Designing an antibody Fv against LSm5

A leucine on a strand of our target offers an antibody two things at once: a side chain to lean on and a backbone to hydrogen-bond with. The target is U6 snRNA-associated Sm-like protein LSm5. Our structures are computed, so every binding effect is a prediction rather than a measurement.

The target: MTSQLLPLELIDKCIGSRIWVIMKGEREFVGTLSGFDDYVNMVLEDVTEYEDTPQGKKVTHQEQILLNGNNICMLIPGGVGPEGAQ

The starting Fv: VH: QVQLVQSGAEVKKPGSSVKVSCKASGGTFRRGTISWVRQAPGQGLEWMGGILLINGSANYAQKFQGRVTITADESTSTAYMELSSLRSEDTAVYYCARRPLKTIDGDGSSSIISEIWGQGTTVTVSS VL: QSALTQPASVSASPGQSITISCTGTSSDVGDLRFVSWYQQHPGKAPKLLIFDVSNRPSGVSHRFSGSKSGNTASLTISGLQAEDEADYYCSSLDSNKNRVFGTGTKVTVL

Structure prediction before any mutation:
């Protein structure tokens, strides 16, 4: 769904840059886009993950993850994450 | 289960090149990274570089920049490391190692699987 | 020179616990964000024991645990067994996202 709104040429320009990705299920990720495929499966590096908990957003860090393109709701090039969007 | 099988031992002369292969079996080839690590006799581990398999993007340790090329061929599930301008100091065992990417599927959970190493390829550089 | 320093050797008797340190010696790796630990028996490929400071891959004994404080990461082996006699390496990323291995520690079971 969301991949139809984000042409591959725009995503390609984000390689090497910070990107904020909002996934289905209210999980959010900020990291450096290192690669992607035609299905917009994306590999992020130096990642901050935001996950809702009863005590507020849990913040964890991951070296490298693959985001399944089918579950992406929004991509924000240069985005700083939910902490900056207050 | 994923296994990595590397090409056989090689004896090379100084100034030549060597290309070591690393064939993966099992699993989804594209959803991982492959690193190349060498170990000279009696020495520690030394990272040479790695490749992100989803798009073939490689990165290299500064020490090897300009001499090493890391590539992959998805159709054969094989990664390659080529080291040029060989010197006696390049005598070592060369390992490939694959780490699967932790995958995020919205509500689905994912766990990192253990890193798998090839058996090693001995490269001897002597005149 | 490696930016991650480990003791050259550590020895202990079966059943004891040992701790292997891994210290960042440059600003590039001083915070040890994504430390991994590897075990290597003679003539064999390394085996991943710990990733992301403290996580054990499936199939790794709970006798292995990892932690960090400041610029030092630690691998603890509890209930030391003869098969734990091996070389151990830490690994982390530098500021350029390149992997760096520690200097290595030989563990001897007395």
């Amino acid at each position: 769904m969301t991949s139809q709104l984000l042409p591959l040429e725009l995503i390609d320009k984000c390689i090497g840059s910070r990107i904020w990705v909002i996934m289905k299920g209210e999980r959010e990720f900020v990291g450096t886009l290192s690669g992607f495929d035609d299905y917009v499966n994306m590999v992020l590096e130096d990642v901050t993950e935001y996950e809702d908990t009863p005590q507020g957003k849990k913040v964890t860090h991951q070296e490298q993850i693959l985001l399944n393109g089918n579950n992406i709701c929004m991509l924000i090039p240069g985005g700083v994450g939910p902490e900056g969007a207050q | 289960q994923v296994q990595l099988v590397q090409s056989g031992a090689e004896v090379k002369k100084p100034g030549s090149s060597v290309k070591v292969s690393c064939k993966a079996s099992g699993g989804t080839f594209r959803r991982g990274t492959i690193s190349w690590v060498r170990q000279a006799p009696g020495q520690g581990l030394e990272w040479m570089g790695g490749i992100l398999l989803i798009n073939g993007s490689a990165n290299y340790a500064q020490k090897f920049q300009g001499r090493v090329t890391i590539t992959a061929d998805e159709s054969t599930s094989t990664a390659y490391m080529e080291l040029s301008s060989l010197r006696s100091e390049d005598t070592a065992v060369y390992y490939c190692a694959r780490r699967p990417l932790k995958t995020i599927d919205g509500d689905g959970s994912s766990s990192i699987i253990s890193e798998i190493w090839g058996q090693g390829t001995t490269v001897t550089v002597s005149s | 020179q490696s930016a991650l320093t480990q003791p050259a050797s550590v020895s202990a008797s079966p059943g004891q616990s040992i701790t292997i340190s891994c210290t960042g010696t440059s600003s590039d790796v001083g915070d040890l964000r994504f430390v991994s630990w590897y075990q290597q028996h003679p003539g064999k490929a390394p085996k991943l024991l710990i990733f992301d400071v403290s996580n054990r891959p499936s199939g790794v004994s709970h006798r292995f645990s990892g932690s960090k404080s400041g610029n030092t990461a630690s691998l603890t082996i509890s209930g030391l067994q003869a098969e734990d006699e091996a070389d151990y390496y830490c690994s982390s990323l530098d500021s350029n996202k390149n992997r760096v291995f520690g200097t290595g520690t030989k563990v001897t079971v007395l």

That leucine is L66. Binder residues carry HC or LC for heavy or light chain, numbered sequentially along each; unprefixed residues are the target's. Each variant is built from, and compared with, the best design so far, the incumbent.

We begin with HC I104->L + HC D105->T + LC L93->I. The isoleucine touches R27, F29, I65 and L67, the aspartate grazes N68 and N71, and the leucine meets E63. In this binder, the trio greatly reduces predicted binding. No reliable pose emerges to explain why.

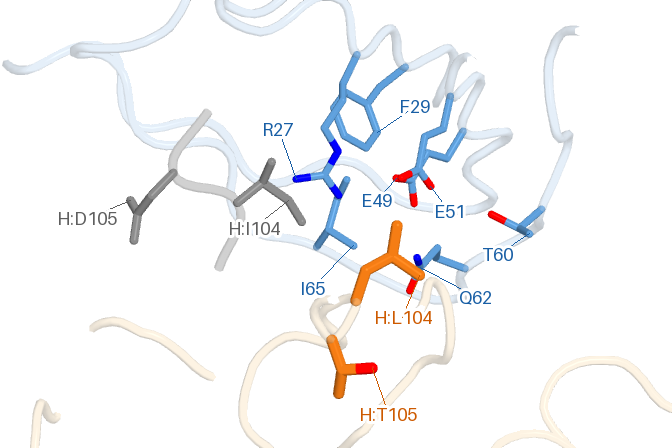
HC I104->L + HC D105->T overlaid on the earlier pose near R27, F29 and I65, with old side chains gray, new ones orange and target residues blue. Dashes in these pictures mark polar contacts in a single prediction; the text follows the consensus of the predictions, so the two can differ.

HC R30->L + HC I104->L repeats that isoleucine change and replaces an arginine paired with D37. When these enter the incumbent, modelled binding is essentially unchanged. HC L104 keeps F29, I65 and L67, and HC R31 takes over D37, perhaps compensating.

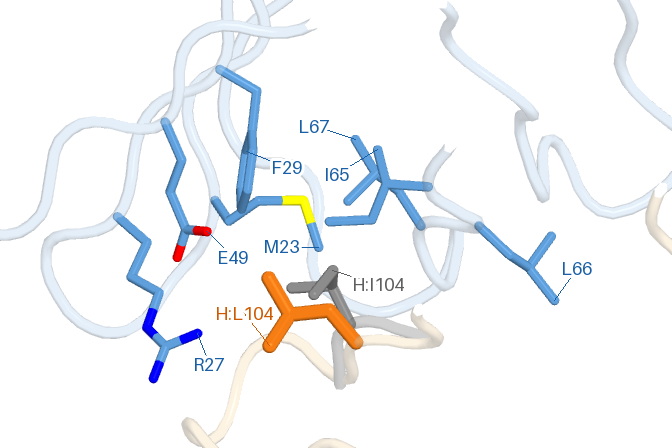
HC I104->L beside F29, I65 and L67.

HC L101->G + HC I104->A shrinks the same isoleucine and a leucine resting on V43, Q64 and L66. For this variant, predicted affinity falls steeply. The pose is uncertain, but stripping two hydrophobic side chains plausibly unseats CDR-H3.

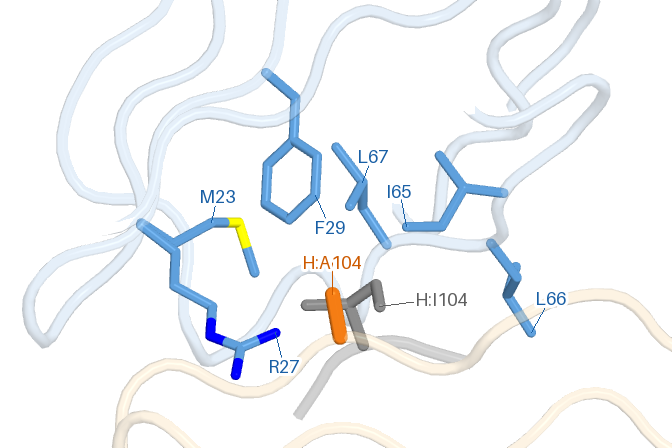
HC I104->A beside F29, I65 and L67.

In HC I54->V + LC D52->E + LC R99->I, the isoleucine covers G35 through D37, N41 and V43, while the aspartate sits near E63 and the arginine pairs with it. We try them; binding holds steady, per model. HC V54 loses N41 and the salt bridge goes, possibly offset by LC E52 hydrogen-bonding to the E63 backbone.

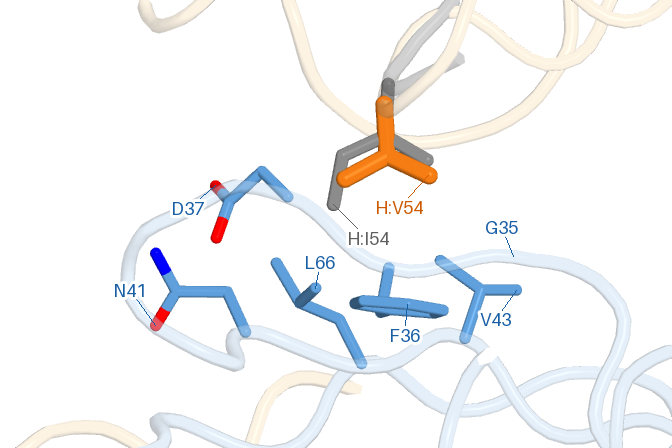
HC I54->V near F36, N41 and V43.

HC T103->A + HC D107->S replaces a threonine brushing L66 and an aspartate without lasting contact. The pair is worth a look, because it hardly moves predicted binding. Both replacements only skim the target, which may be why.

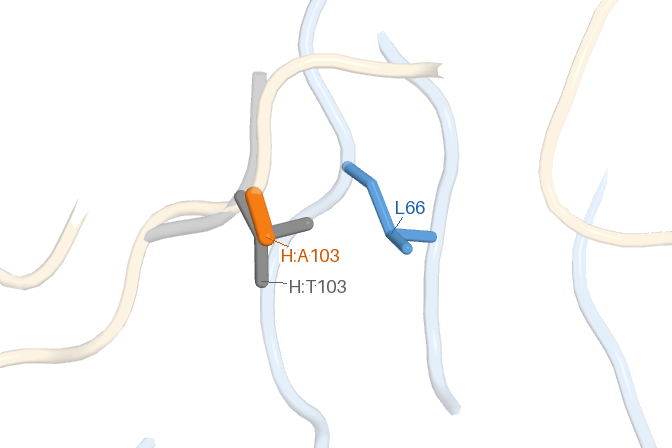
HC T103->A next to L66.

HC I104->W + LC R99->Y puts aromatics in place of the isoleucine on F29 and the arginine on E63. This sequence is predicted to bind more loosely. Tryptophan reaches M23 but loses I65, and tyrosine gives E63 a neutral hydrogen bond. Poorer fit or lost charge pairing could be responsible.

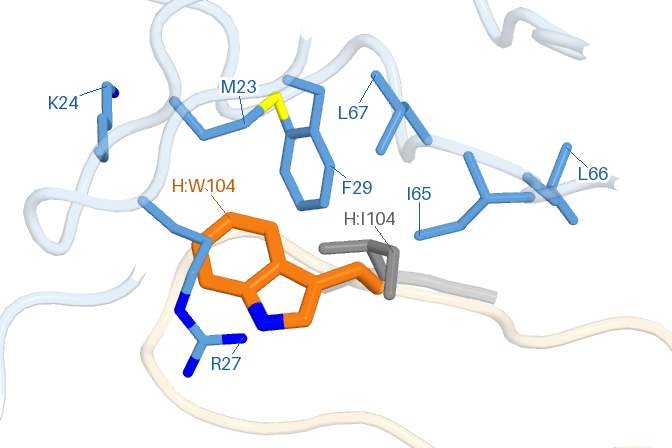
HC I104->W among M23, F29 and I65.

HC T33->S + HC S110->T changes a threonine grazing Q64 and a serine with no regular partner. In this binder, the pair boosts predicted binding, making a new incumbent. HC T110 hydrogen-bonds to R27, HC K102 pairs with E49, and HC L101 reaches I65. These gains may outweigh contacts lost at D37, V43 and Q62.

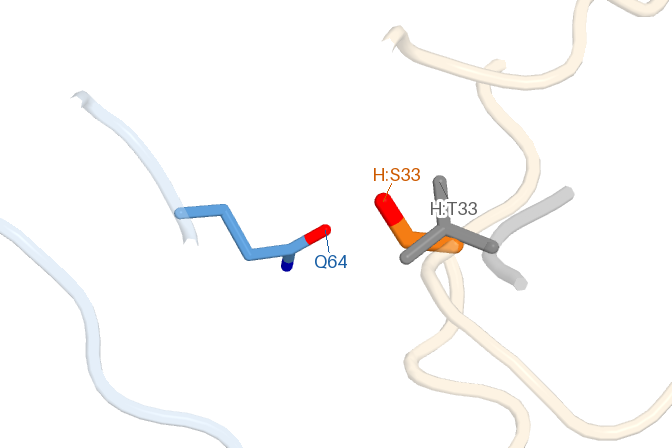
HC T33->S next to Q64.

HC I104->V + HC T110->S shortens the isoleucine, now on M23, F29, I65 and L67, and the threonine bonded to R27. When both are introduced, modelled binding weakens. Serine keeps the hydrogen bond while valine loses M23, so thinner packing is a plausible cause.

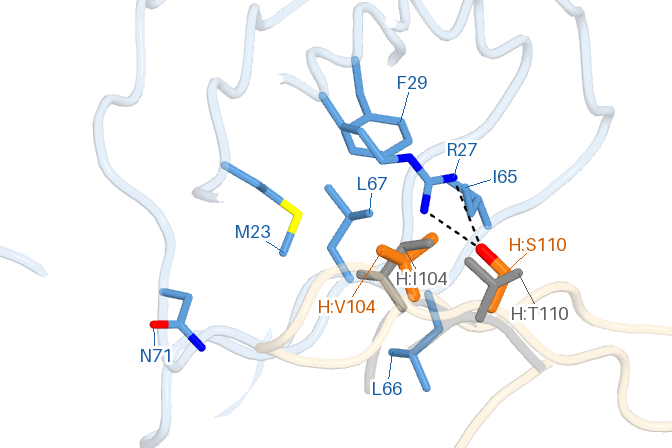
HC I104->V + HC T110->S near M23, R27 and F29.

HC R31->M + HC L101->W + LC F34->N replaces two residues touching L66 and a ring lying across D46 and H61 through E63. For this variant, computed affinity falls sharply. Without a dependable pose, we cannot separate the causes.

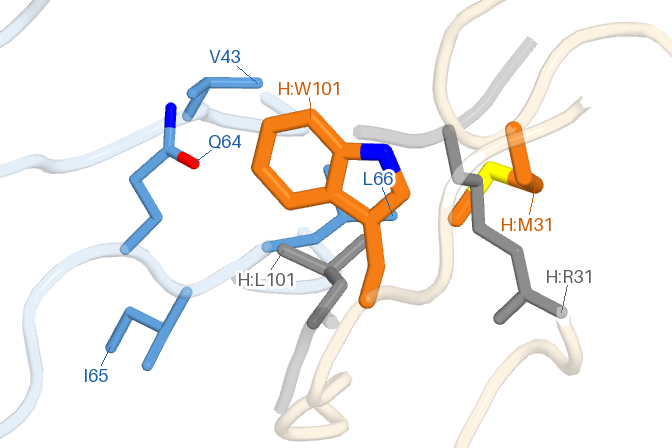
HC L101->W + HC R31->M near V43, Q64 and L66.

HC I54->H + HC G108->T + LC F34->L changes that ring again, the isoleucine over F36 and V43, and a glycine skimming R27 and N71. We try these; binding drops steeply, per model. Again the pose is unresolved. This variant and the previous one both remove HC or LC hydrophobic contacts, including LC F34, but neither isolates it.

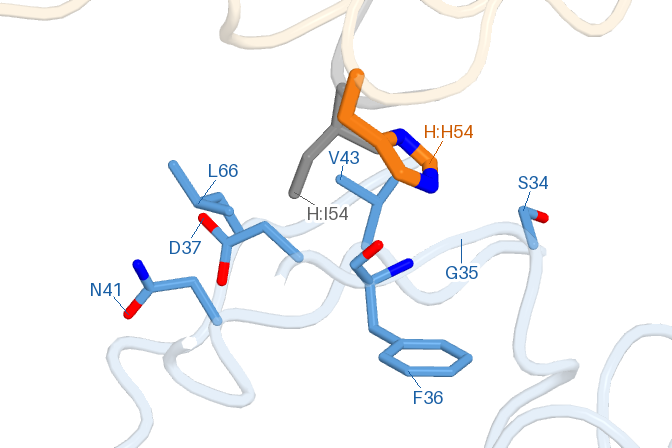
HC I54->H overlaid on the earlier pose near F36, D37 and V43.

HC G56->Q + HC T103->V replaces a glycine without stable contact and a threonine now resting on L66. The sequence containing them is predicted to bind more tightly and becomes the incumbent. Glutamine finds no partner, valine stays on L66, and HC K102 gains a backbone hydrogen bond with Q64. Valine favors extended backbones, so it may steady this strand pairing, though the changes arrive together.

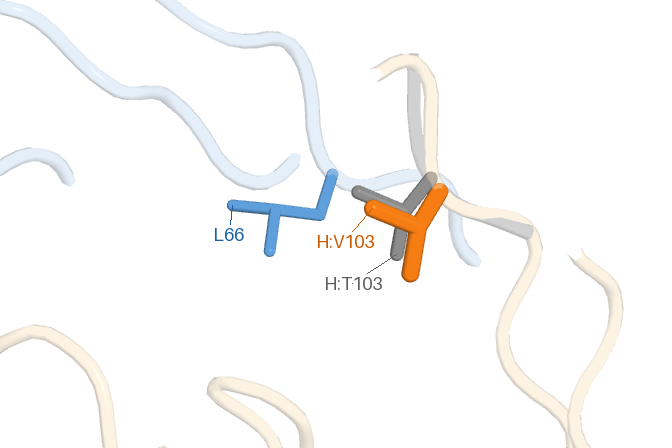
HC T103->V next to L66.

HC S33->T + HC L101->F alters a serine hydrogen-bonded to Q64 and the leucine spanning Q64 through L66. In this binder, they leave predicted binding about the same. Threonine keeps the bond, and phenylalanine retains Q64 and L66, apparently enough without I65.

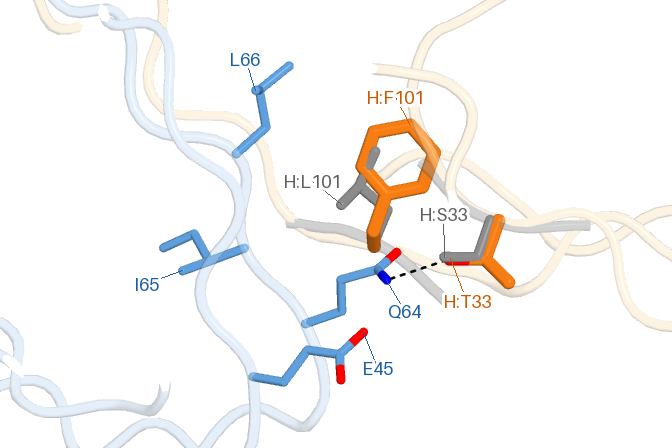
HC L101->F + HC S33->T near Q64, I65 and L66.

HC N55->R + HC S57->T + HC L101->F changes that leucine, an asparagine brushing S34 through F36, and an unengaged serine. When they enter the incumbent, modelled binding is weakened. Arginine pairs with D12 and touches I15 and G35, while phenylalanine again loses I65. These contacts don't readily explain the decline.

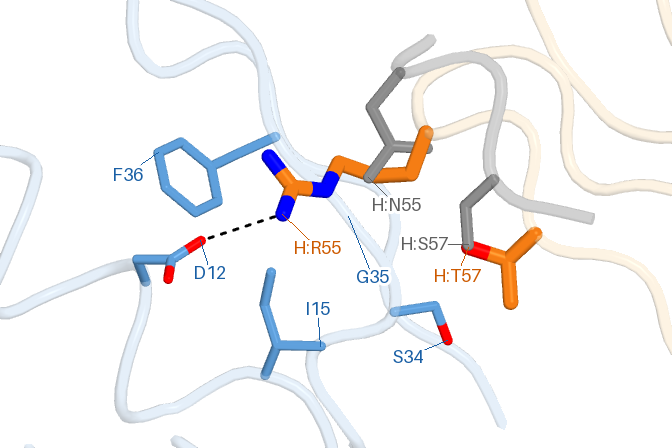
HC N55->R + HC S57->T near D12, I15 and G35.

HC R30->Y + LC D31->N + LC L93->R replaces residues that now lack persistent target contacts. For this variant, predicted affinity rises, and we carry all three forward. LC R93 forms salt bridges with E45 and E63, LC R99 releases E63, and LC K97 picks up D46. The tyrosine and asparagine remain unengaged. Better charge matching with this acidic patch seems likely, although no change is tested alone.

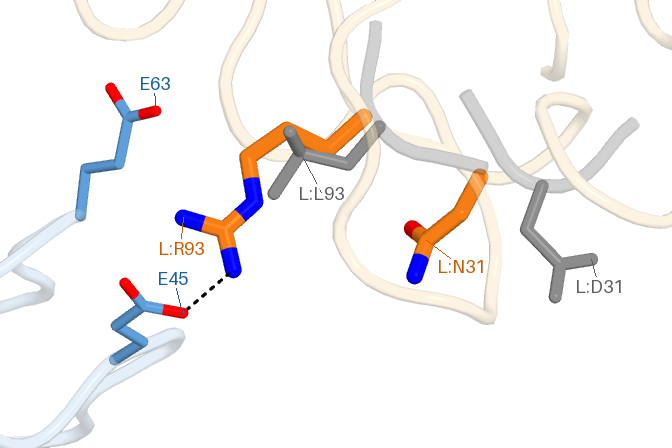
LC L93->R + LC D31->N with E45 and E63.

HC S33->Q + LC D52->T swaps the serine bonded to Q64 and an aspartate grazing H61. We try both; binding holds steady, per model. HC Q33 and HC P100 make backbone hydrogen bonds to Q64, perhaps balancing a lost bond between LC R33 and H61.

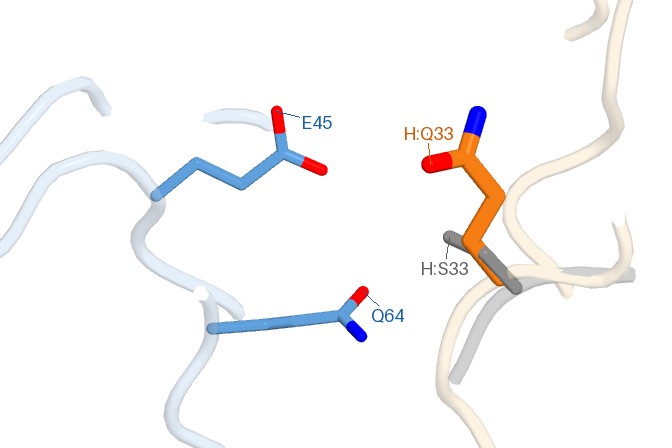
HC S33->Q near E45 and Q64.

In HC K102->Q + HC G106->N + LC R33->N, the lysine pairs with E49, the glycine backbone bonds to N71, and the arginine holds D46 and H61. This set is worth a look, because it severely impairs predicted binding. Backbone bonds survive and HC N106 adds N68 and N70, but both salt bridges vanish, as do those from LC R93 to E63 and LC K97 to D46. Neutral amides seem poor substitutes for those charges.

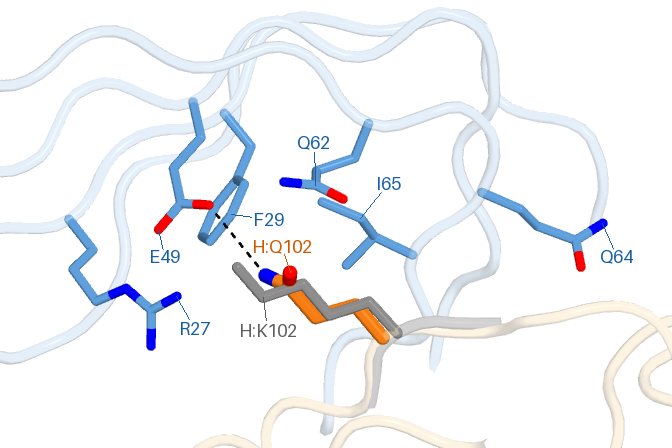
HC K102->Q among E49, Q62 and I65.

HC R31->S + HC S33->T + HC N55->R changes the partners of D37 and Q64, plus the asparagine skimming G35. This sequence is expected to bind about as tightly. Serine touches L66, threonine keeps Q64, and arginine lies against I15 and G35, possibly repaying the lost D37 bridge.

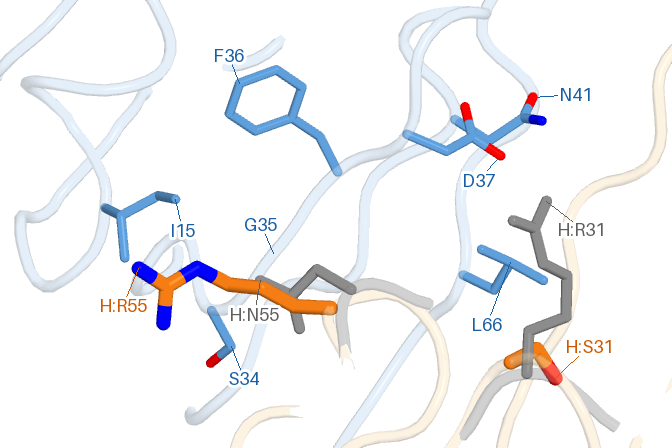
HC N55->R + HC R31->S near I15, G35, D37 and L66.

HC L52->I + HC G106->S replaces a leucine on S34 and V43 and the glycine bonded to N71. In this binder, the pair does not appreciably alter computed binding. Those contacts persist, presumably because isoleucine is similarly hydrophobic and the N71 bond needs only backbone.

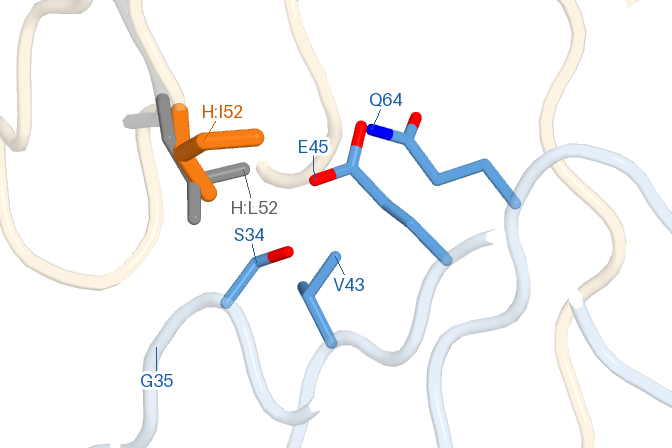
HC L52->I near S34 and V43.

Our best design therefore carries HC R30->Y + HC T33->S + HC G56->Q + HC T103->V + HC S110->T + LC D31->N + LC L93->R, and is predicted to bind far better than the start.

Its sequence: VH: QVQLVQSGAEVKKPGSSVKVSCKASGGTFYRGSISWVRQAPGQGLEWMGGILLINQSANYAQKFQGRVTITADESTSTAYMELSSLRSEDTAVYYCARRPLKVIDGDGSTSIISEIWGQGTTVTVSS VL: QSALTQPASVSASPGQSITISCTGTSSDVGNLRFVSWYQQHPGKAPKLLIFDVSNRPSGVSHRFSGSKSGNTASLTISGLQAEDEADYYCSSRDSNKNRVFGTGTKVTVL

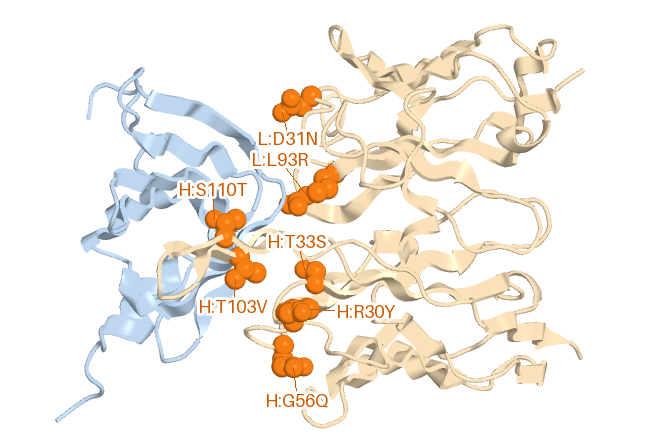
The final complex, with target pale blue, binder pale orange and side chains that differ from the start as orange spheres.

So what does LSm5 want? The predictions favor a CDR-H3 that pairs its backbone with Q64, L66 and N68, supported by hydrophobic side chains: leucine at HC 101, valine at HC 103 and isoleucine at HC 104. Leucine appears tolerable at HC 104, whereas variants with alanine, valine or tryptophan there fare worse. Aliphatic residues at HC 52 and HC 54 cover the neighboring surface around V43, and a polar residue at HC 33 meets Q64.

They also favor positive charges facing the target's acids: HC K102 at E49, LC R33 and LC K97 at D46, and LC R93 at E45 and E63. Bearing in mind that every change comes in company, the predictions argue against neutralizing HC K102 and LC R33 together, removing the LC F34 ring, or pushing HC 101 and HC 104 to either extreme of size.